# Designing a nanobody against a TraR/DksA family regulator

The target is a TraR/DksA family transcriptional regulator from Streptomyces.

Target sequence: MALNTARVGSPEERTGVHQARRRLELEREVRLAQLDALNEAEPTADGVLVSQKNTVRRALIGIDKALARLNDGVYGTCRNCAQPFHAAQLEVRPLTRYCVTCQQRTG

Starting nanobody, numbered sequentially along the chain: QVQLQESGGGLVQAGGSLRLSCVASGRTSGITLRVWFRQAPGKERKFVAAIGKYRTRYAESVKGRFTISRDNAKNTVHLQMNSLKPEDTAVYYCHSEDVITGDEYWGKGTQVTVSS

This is the structural model for those sequences.
């Protein structure tokens, strides 16, 4: 029947945004702890720890960008056309940036 | 394999204290215990505290009441919880990663119940 009157998106969209924020915050704390452990580990001659540090730093940058979009109220929308994603899609891929149509235009 | 085992949970009255411990066993090379999380019934797991060489971090809700510490020689991390409140009721988990492989490990958790 008529969906209730919330001035925000559907219940599915609100649920997805809340779950995505909590998931991103958890991941951020895990990656910060991982980076601390890597900074404390003894260097190796093969540079494996340097490569892993860079991977963790890139992940933290992506997490911080997604959290910034949450704070700006644009999380869960295509970065090109602003079309909202379905909540289930955000549960599976919380860092989704582009809808299918806009992704096909990439180059 | 690495197993993480938490201990020290239990039932305590509001205002009381508990000390949690987590020990890693098995192939612990590259493992450093440094983080506590908790999960209240029906809620998502949340950060509690983390300890590193250069800084210690706490969730705002526990600052001033909880203290994290670690003993790297014993592969152990502790959480001293003072001035406990009913909202601290949760299962508490320690977490670690192997710095070489990136494999993640979680303990089975220890229940903390704070009665009013």
């Amino acid at each position: 029947m008529a969906l209730n009157t919330a001035r925000v998106g559907s219940p599915e969209e609100r649920t997805g945004v809340h779950q995505a924020r909590r998931r991103l915050e958890l991941e951020r704390e895990v990656r910060l702890a991982q980076l601390d452990a890597l900074n404390e580990a003894e260097p190796t001659a093969d540079g494996v720890l340097v490569s892993q540090k860079n991977t963790v730093r890139r992940a933290l940058i992506g997490i911080d960008k997604a959290l910034a979009r949450l704070n700006d109220g644009v999380y869960g929308t295509c970065r090109n056309c602003a079309q909202p994603f379905h909540a289930a899609q955000l549960e599976v891929r919380p860092l989704t940036r582009y809808c299918v149509t806009c992704q096909q235009r990439t180059g | 394999q690495v197993q993480l085992q938490e201990s020290g949970g239990g039932l305590v009255q509001a205002g009381g204290s508990l000390r949690l411990s987590c020990v890693a066993s098995g192939r612990t090379s590259g493992i450093t215990l440094r983080v506590w999380f908790r999960q209240a019934p029906g809620k998502e797991r949340k950060f509690v505290a983390a300890i590193g060489k250069y800084r210690t971090r706490y969730a705002e809700s526990v600052k001033g009441r909880f203290t994290i510490s670690r003993d790297n020689a014993k592969n152990t991390v502790h959480l001293q919880m003072n001035s406990l409140k009913p909202e601290d009721t949760a299962v508490y988990y320690c977490h670690s990663e192997d710095v070489i492989t990136g494999d993640e490990y979680w303990g089975k958790g220890t229940q903390v119940t704070v009665s009013s």

All structures here are computed models of target and binder together, so every binding outcome is a prediction rather than a measurement.

## 1. R57Y

Problem: What does R57Y do in the binder's CDR2?

Solution: The variant comes out behind in the prediction. R57 forms a salt bridge with target E29 and rests against target L32, while the tyrosine variant has no reliable pose. Losing the positive charge beside an acidic residue is a plausible cause.

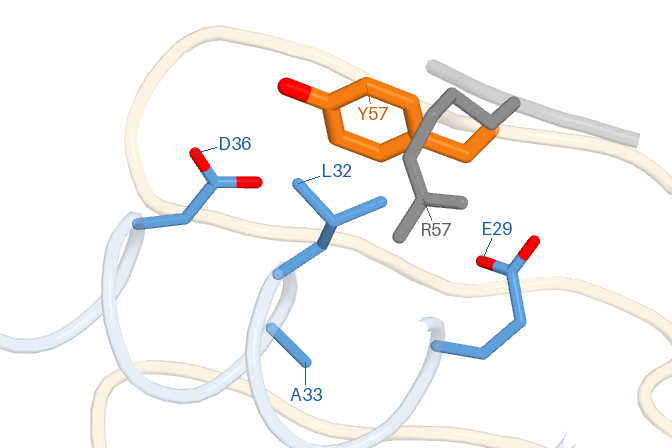
R57Y overlaid on the earlier pose near target E29 and L32, with the old side chain gray, the new one orange and target residues blue. Each close-up shows one of several predicted models, with close polar atoms joined by dashes; the description keeps to bonds found in a majority of the models.

## 2. V99M

Problem: How does V99M fare in CDR3?

Solution: The modelled interaction gets weaker. V99 nestles against target A37, L38 and L49, and with methionine the binder's placement is uncertain. Both are hydrophobic, so this patch may prefer a compact, branched side chain to a long, flexible one.

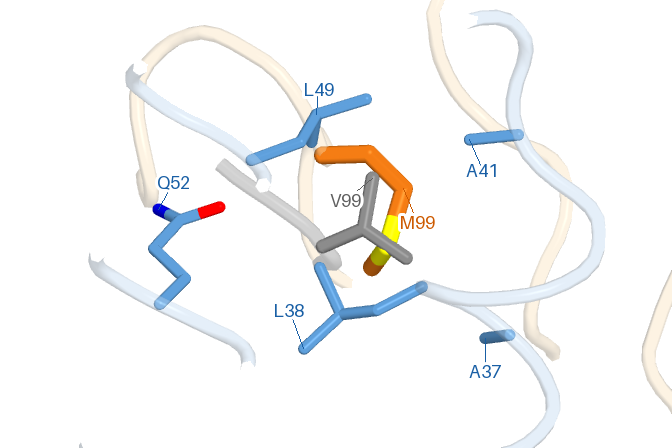
V99M with target A37, L38 and L49.

## 3. K53I/I100R/G102R

Problem: What follows from K53I in CDR2 together with I100R/G102R in CDR3?

Solution: The combination falls behind in the prediction, with no dependable pose. Originally K53 lies against target E40, I100 against target L49, and their backbones hydrogen-bond to E40 and Q52 respectively. G102 only grazes target Q34 and Q52. Arginine may suit the hydrophobic L49 poorly, but the substitutions cannot be judged separately.

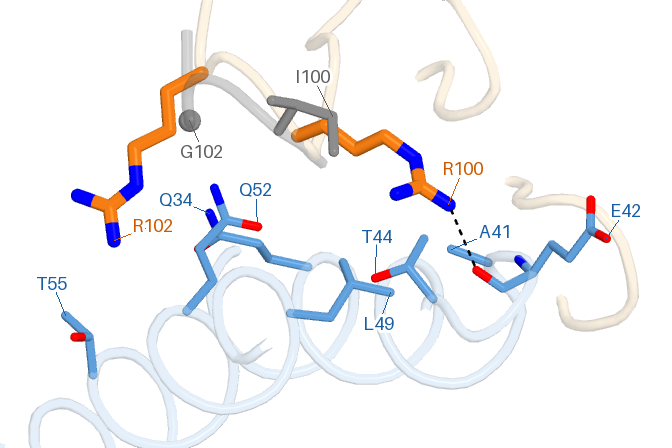
I100R/G102R with target Q34, L49 and Q52.

## 4. I31S

Problem: What happens with I31S in CDR1?

Solution: The modelled interaction gets much stronger, making this the best design so far. I31 has no consistent contact, and S31 merely brushes target A41, but the pose shifts. Binder L33 now sits against target A33, Q34 and A37, while binder R34 loses A33, A37 and its salt bridge with E40. The gain probably comes from this repositioning, which the smaller side chain may permit.

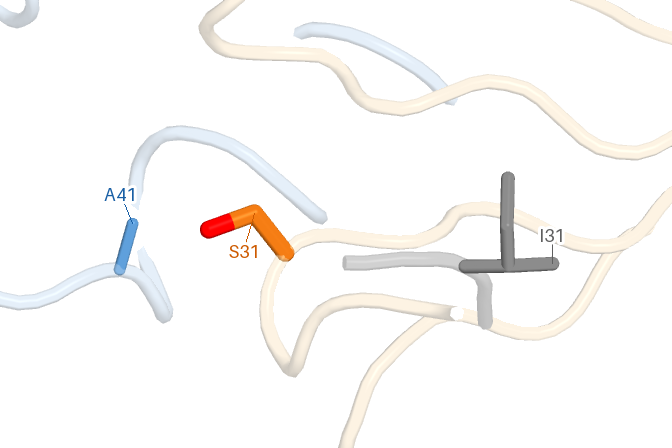
I31S near target A41, with the old binder overlaid on the new pose.

## 5. G52N

Problem: How does the binder respond to G52N in CDR2?

Solution: It comes out far behind in the prediction. G52 is in slight contact with target E40, and the asparagine variant cannot be placed reliably. Space beside the target helix may be too limited for an amide side chain.

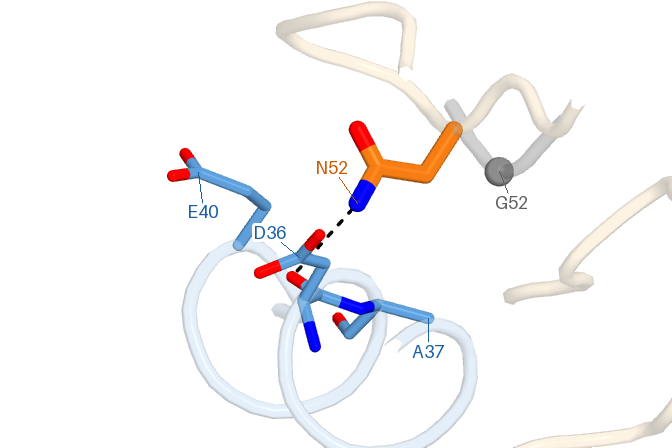
G52N with target D36, A37 and E40.

## 6. L33D/K53Y/Y54G

Problem: What is the effect of L33D in CDR1 plus K53Y/Y54G in CDR2?

Solution: The modelled interaction weakens sharply, and the pose is uncertain. L33 covers target A33, Q34 and A37, while K53 and Y54 lean on target E40 and hydrogen-bond to it through their backbones. Aspartate would be costly to bury against alanines, and glycine may loosen the loop, though neither effect is isolated.

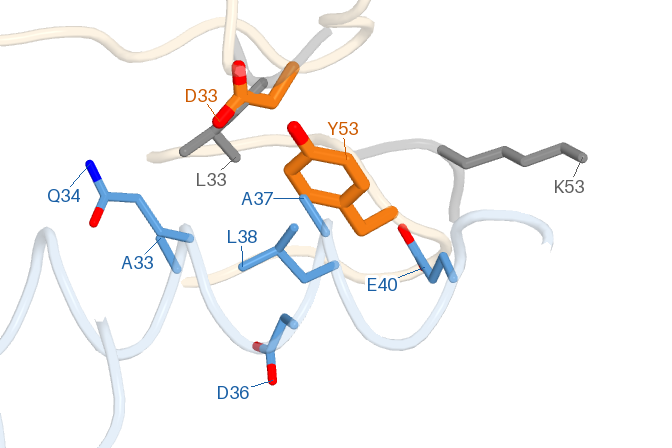
L33D/K53Y overlaid on the earlier pose near target A33, A37 and E40.

## 7. R57L

Problem: Where does R57L, in CDR2, leave the design?

Solution: It lands far behind in the prediction. In the current pose, R57 runs along target L32 and A33, and its salt bridge is with D36. The leucine variant finds no convincing pose, suggesting that hydrophobic contact cannot replace the charged tip.

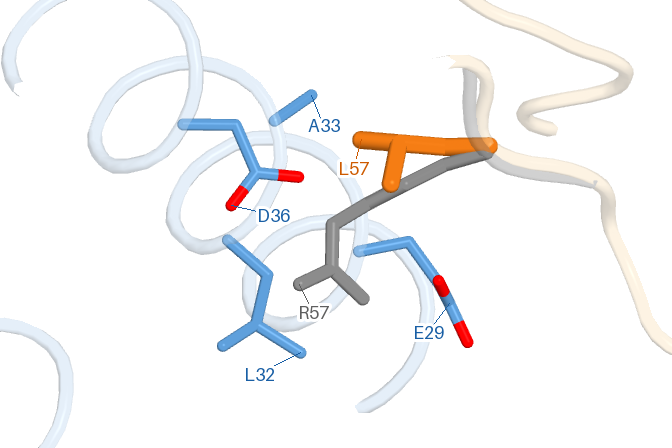
R57L overlaid on the earlier pose near target L32, A33 and D36.

## 8. S31W

Problem: What does S31W do in CDR1?

Solution: The modelled interaction becomes much weaker. S31 just reaches target A41, and tryptophan leaves the binder without a clear placement. Since serine also beats isoleucine, this position appears to favor a small or polar side chain.

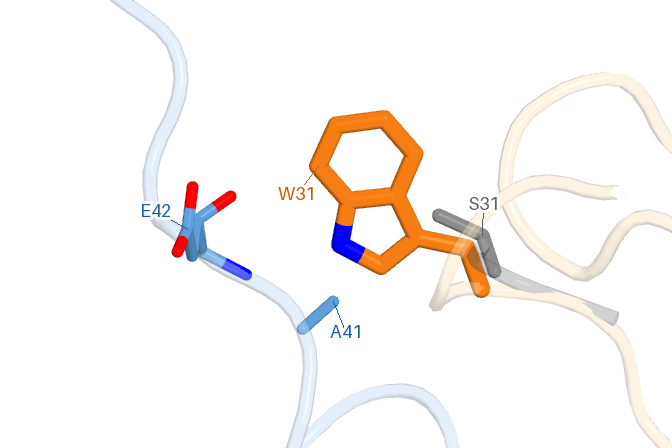
S31W with target A41 and E42.

## 9. L33Y/Y54R/I100P

Problem: How does L33Y/Y54R/I100P, which alters each CDR, compare?

Solution: The prediction puts it far behind, without a trustworthy pose. The substitutions replace L33 against target A33, Q34 and A37, Y54 at target E40, and I100 at target L49 and Q52. Tyrosine may crowd the helix, and proline lacks a backbone NH for hydrogen bonding, but no single substitution can be blamed.

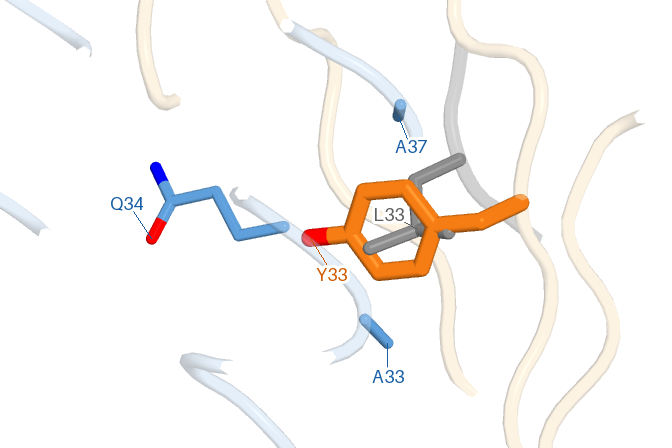
L33Y with target A33, Q34 and A37.

## 10. Y54K

Problem: What comes of Y54K in CDR2?

Solution: The variant comes out ahead in the prediction and becomes the best design so far. K54 keeps the backbone hydrogen bond to target E40 but loses tyrosine's packing against it. No salt bridge appears, so the contacts do not explain the gain, although a positive charge may suit this acidic region.

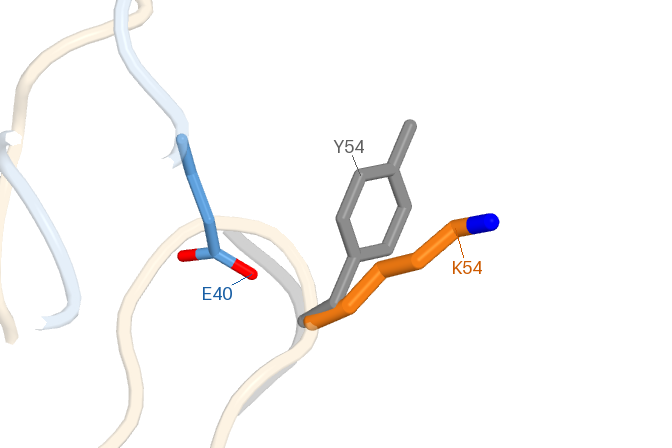
Y54K with target E40.

## 11. T56R

Problem: How does T56R fare in CDR2?

Solution: The modelled interaction is essentially unchanged, and T56 stays. Neither threonine nor arginine makes a lasting contact with the target. Extra positive charge evidently does little at this position.

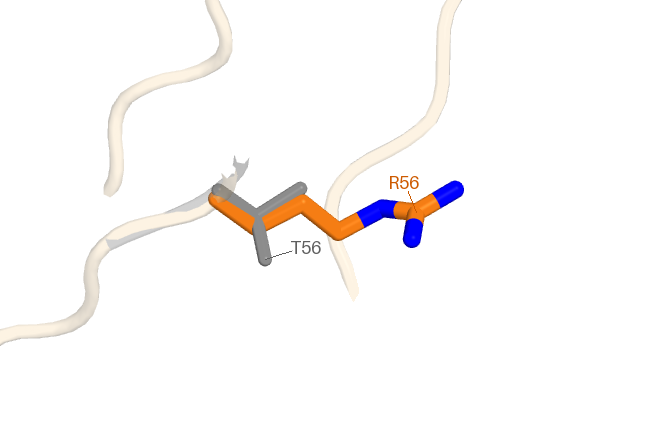
T56R, with no target residue close enough to draw.

## 12. L33V/E97N/I100L

Problem: What happens when L33V in CDR1 joins E97N/I100L in CDR3?

Solution: The modelled interaction gets much weaker. V33 retains target A33 and Q34 but loses A37. N97 keeps the hydrogen bond to target Q34 without glutamate's packing, and L100 preserves the contacts with target L49 and Q52.

Elsewhere, binder E44 loses its salt bridge with target R23, and binder V99 its backbone hydrogen bond to Q52. These losses may add up, but the contribution of each substitution is unknown.

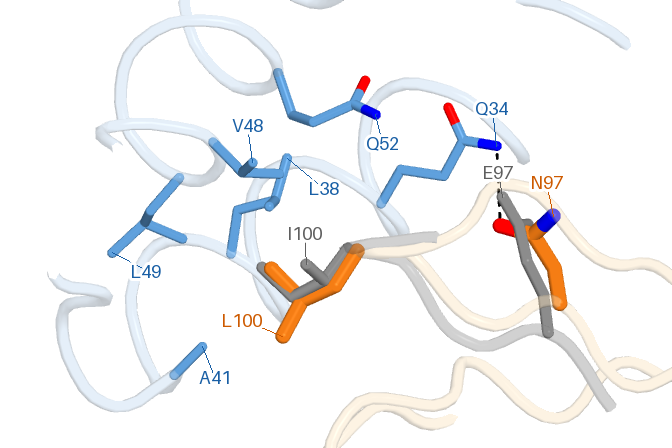
E97N/I100L with target Q34, L49 and Q52.

## 13. R57N

Problem: What is the result of R57N in CDR2?

Solution: The design slips behind in the prediction. N57 still meets target A33 but loses L32, and a hydrogen bond replaces the salt bridge with D36. Binder F47 gains contact with A33. The short, neutral amide seems to do only part of arginine's job.

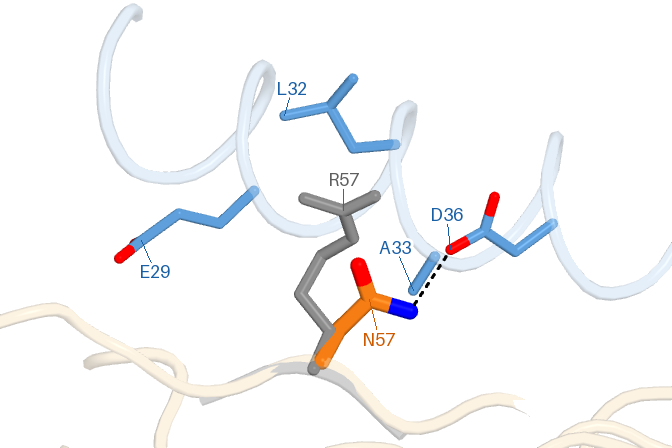
R57N with target L32, A33 and D36.

## 14. A50M

Problem: How does the design respond to A50M in CDR2?

Solution: The modelled interaction is far weaker. A50 makes only glancing contact with target A33, and the methionine variant has no well-defined pose. A light contact need not mean spare room, and the longer side chain may push the helix away.

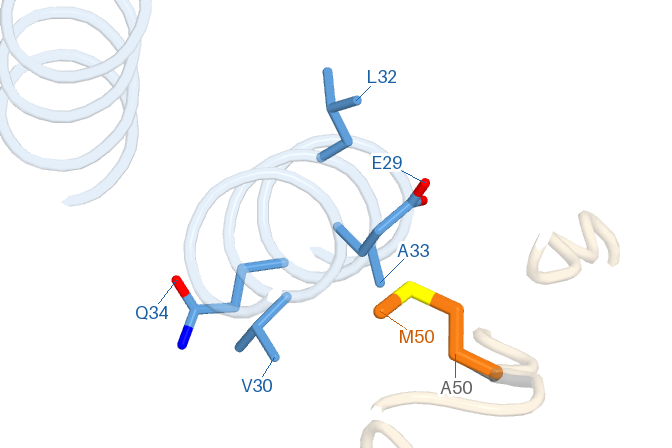
A50M overlaid on the earlier pose near target V30, A33 and Q34.

## 15. G102S

Problem: What does G102S do in CDR3?

Solution: The prediction stays about level, so the substitution is not kept. G102 has no persistent contact, whereas S102 hydrogen-bonds to target Q52. Such a bond may gain little if it merely replaces bonds to water.

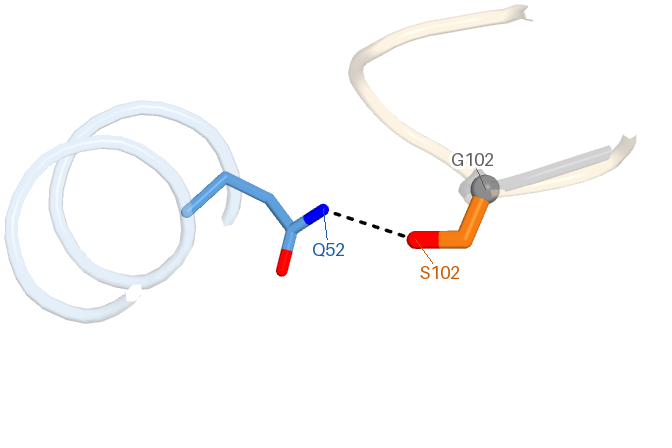
G102S with target Q52.

## 16. R57V

Problem: How does R57V compare in CDR2?

Solution: It trails far behind in the prediction, and its pose is unresolved. Valine is short and uncharged, so it probably cannot both cover target L32 and A33 and engage D36 as arginine does.

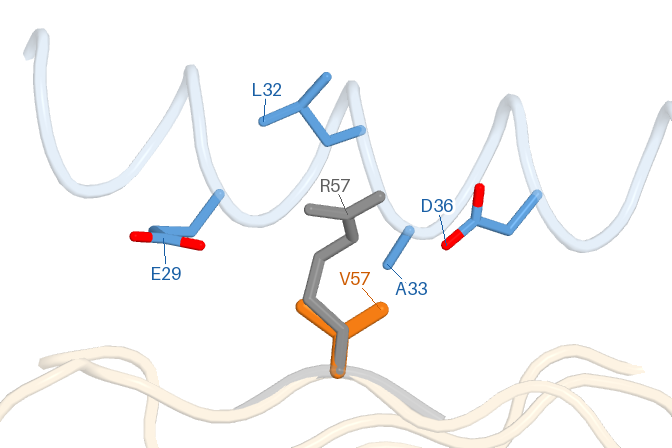
R57V overlaid on the earlier pose near target L32, A33 and D36.

## 17. R57Q

Problem: What follows from R57Q in CDR2?

Solution: The modelled interaction weakens greatly, leaving no reliable pose. Glutamine is polar but cannot reproduce arginine's salt bridge with target D36. Every replacement tried here removes the charge and loses ground, although the contacts do not explain why glutamine fares worse than asparagine.

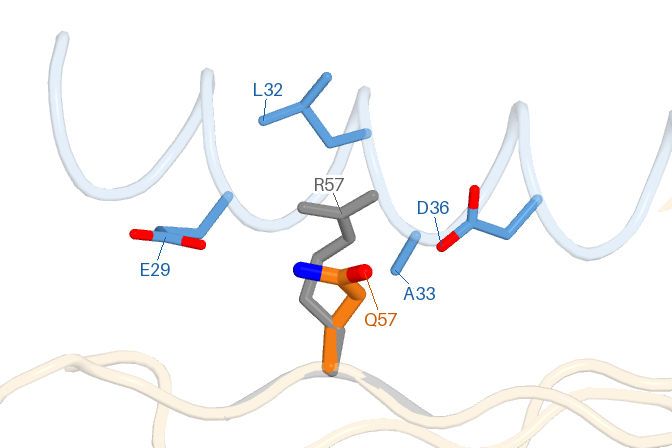
R57Q overlaid on the earlier pose near target L32, A33 and D36.

## 18. G52S/E97N/G102S

Problem: What is the effect of G52S in CDR2 together with E97N/G102S in CDR3?

Solution: The combination comes out ahead in the prediction and is kept. Where G52 only skims target A37 and E40, S52 fits against A37 and hydrogen-bonds to E40. N97 keeps the hydrogen bond to target Q34 but loses the packing, and S102 bonds to target Q52. Packing against E40 passes from binder K53 to K54.

Serine may fit where asparagine seemed too large in step 5. However, G52S is never tested alone, G102S alone is neutral, and E97N also appears in a losing combination, so the credit belongs to the set.

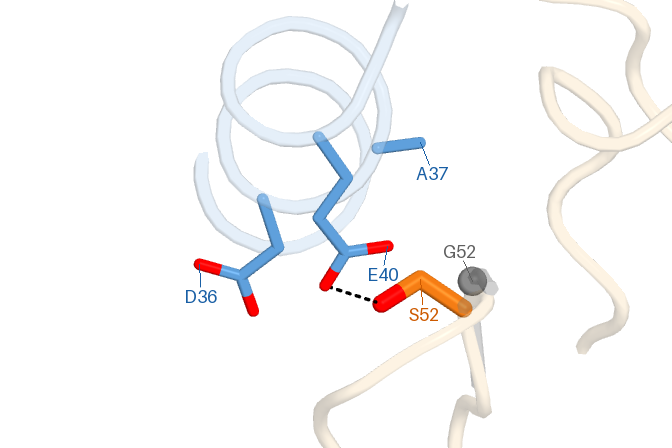
G52S with target D36, A37 and E40.

## What this target wants from a binder

The best design overall carries I31S/G52S/Y54K/E97N/G102S. It comes out far ahead of the start in the prediction, with a confidently modelled interface.

Final sequence: QVQLQESGGGLVQAGGSLRLSCVASGRTSGSTLRVWFRQAPGKERKFVAAISKKRTRYAESVKGRFTISRDNAKNTVHLQMNSLKPEDTAVYYCHSNDVITSDEYWGKGTQVTVSS

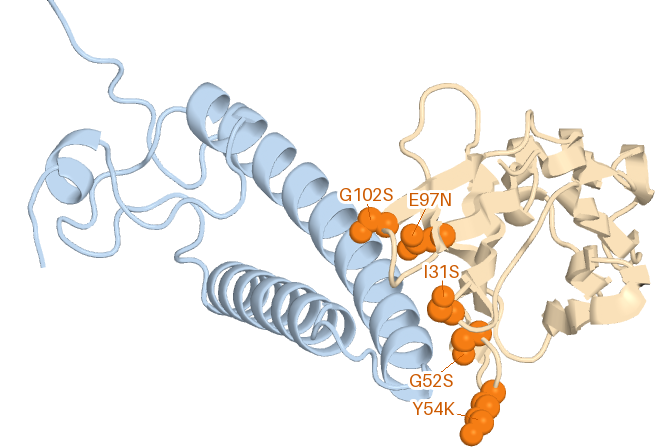
The final complex, with the target pale blue, the binder pale orange and side chains that differ from the start as orange spheres.

The predictions favor a binder whose CDR2 engages the target's acidic D36 and E40. Arginine is preferred at binder position 57, where it lies along target L32 and A33 and pairs with D36. Target E40 forms hydrogen bonds with S52 and the backbones of K53, K54 and R55, and lysine beats tyrosine at binder position 54.

Moderately sized hydrophobic side chains suit the neighboring surface: binder L33 against target A33 and Q34, V99 against Q34, A37 and L38, and I100 against L49. Framework F37, F47 and E44 meet target V30, E29 and R23 respectively. Binder N97 hydrogen-bonds to target Q34, while S102 and the backbones of V99 and I100 bond to target Q52.

The predictions also favor small residues at binder positions 31, 50 and 52. They argue against bulk there, against methionine at 99 and against neutral replacements for R57. Changes at binder positions 33 and 100 lose only in combinations, so the case for keeping L33 and I100 is less direct.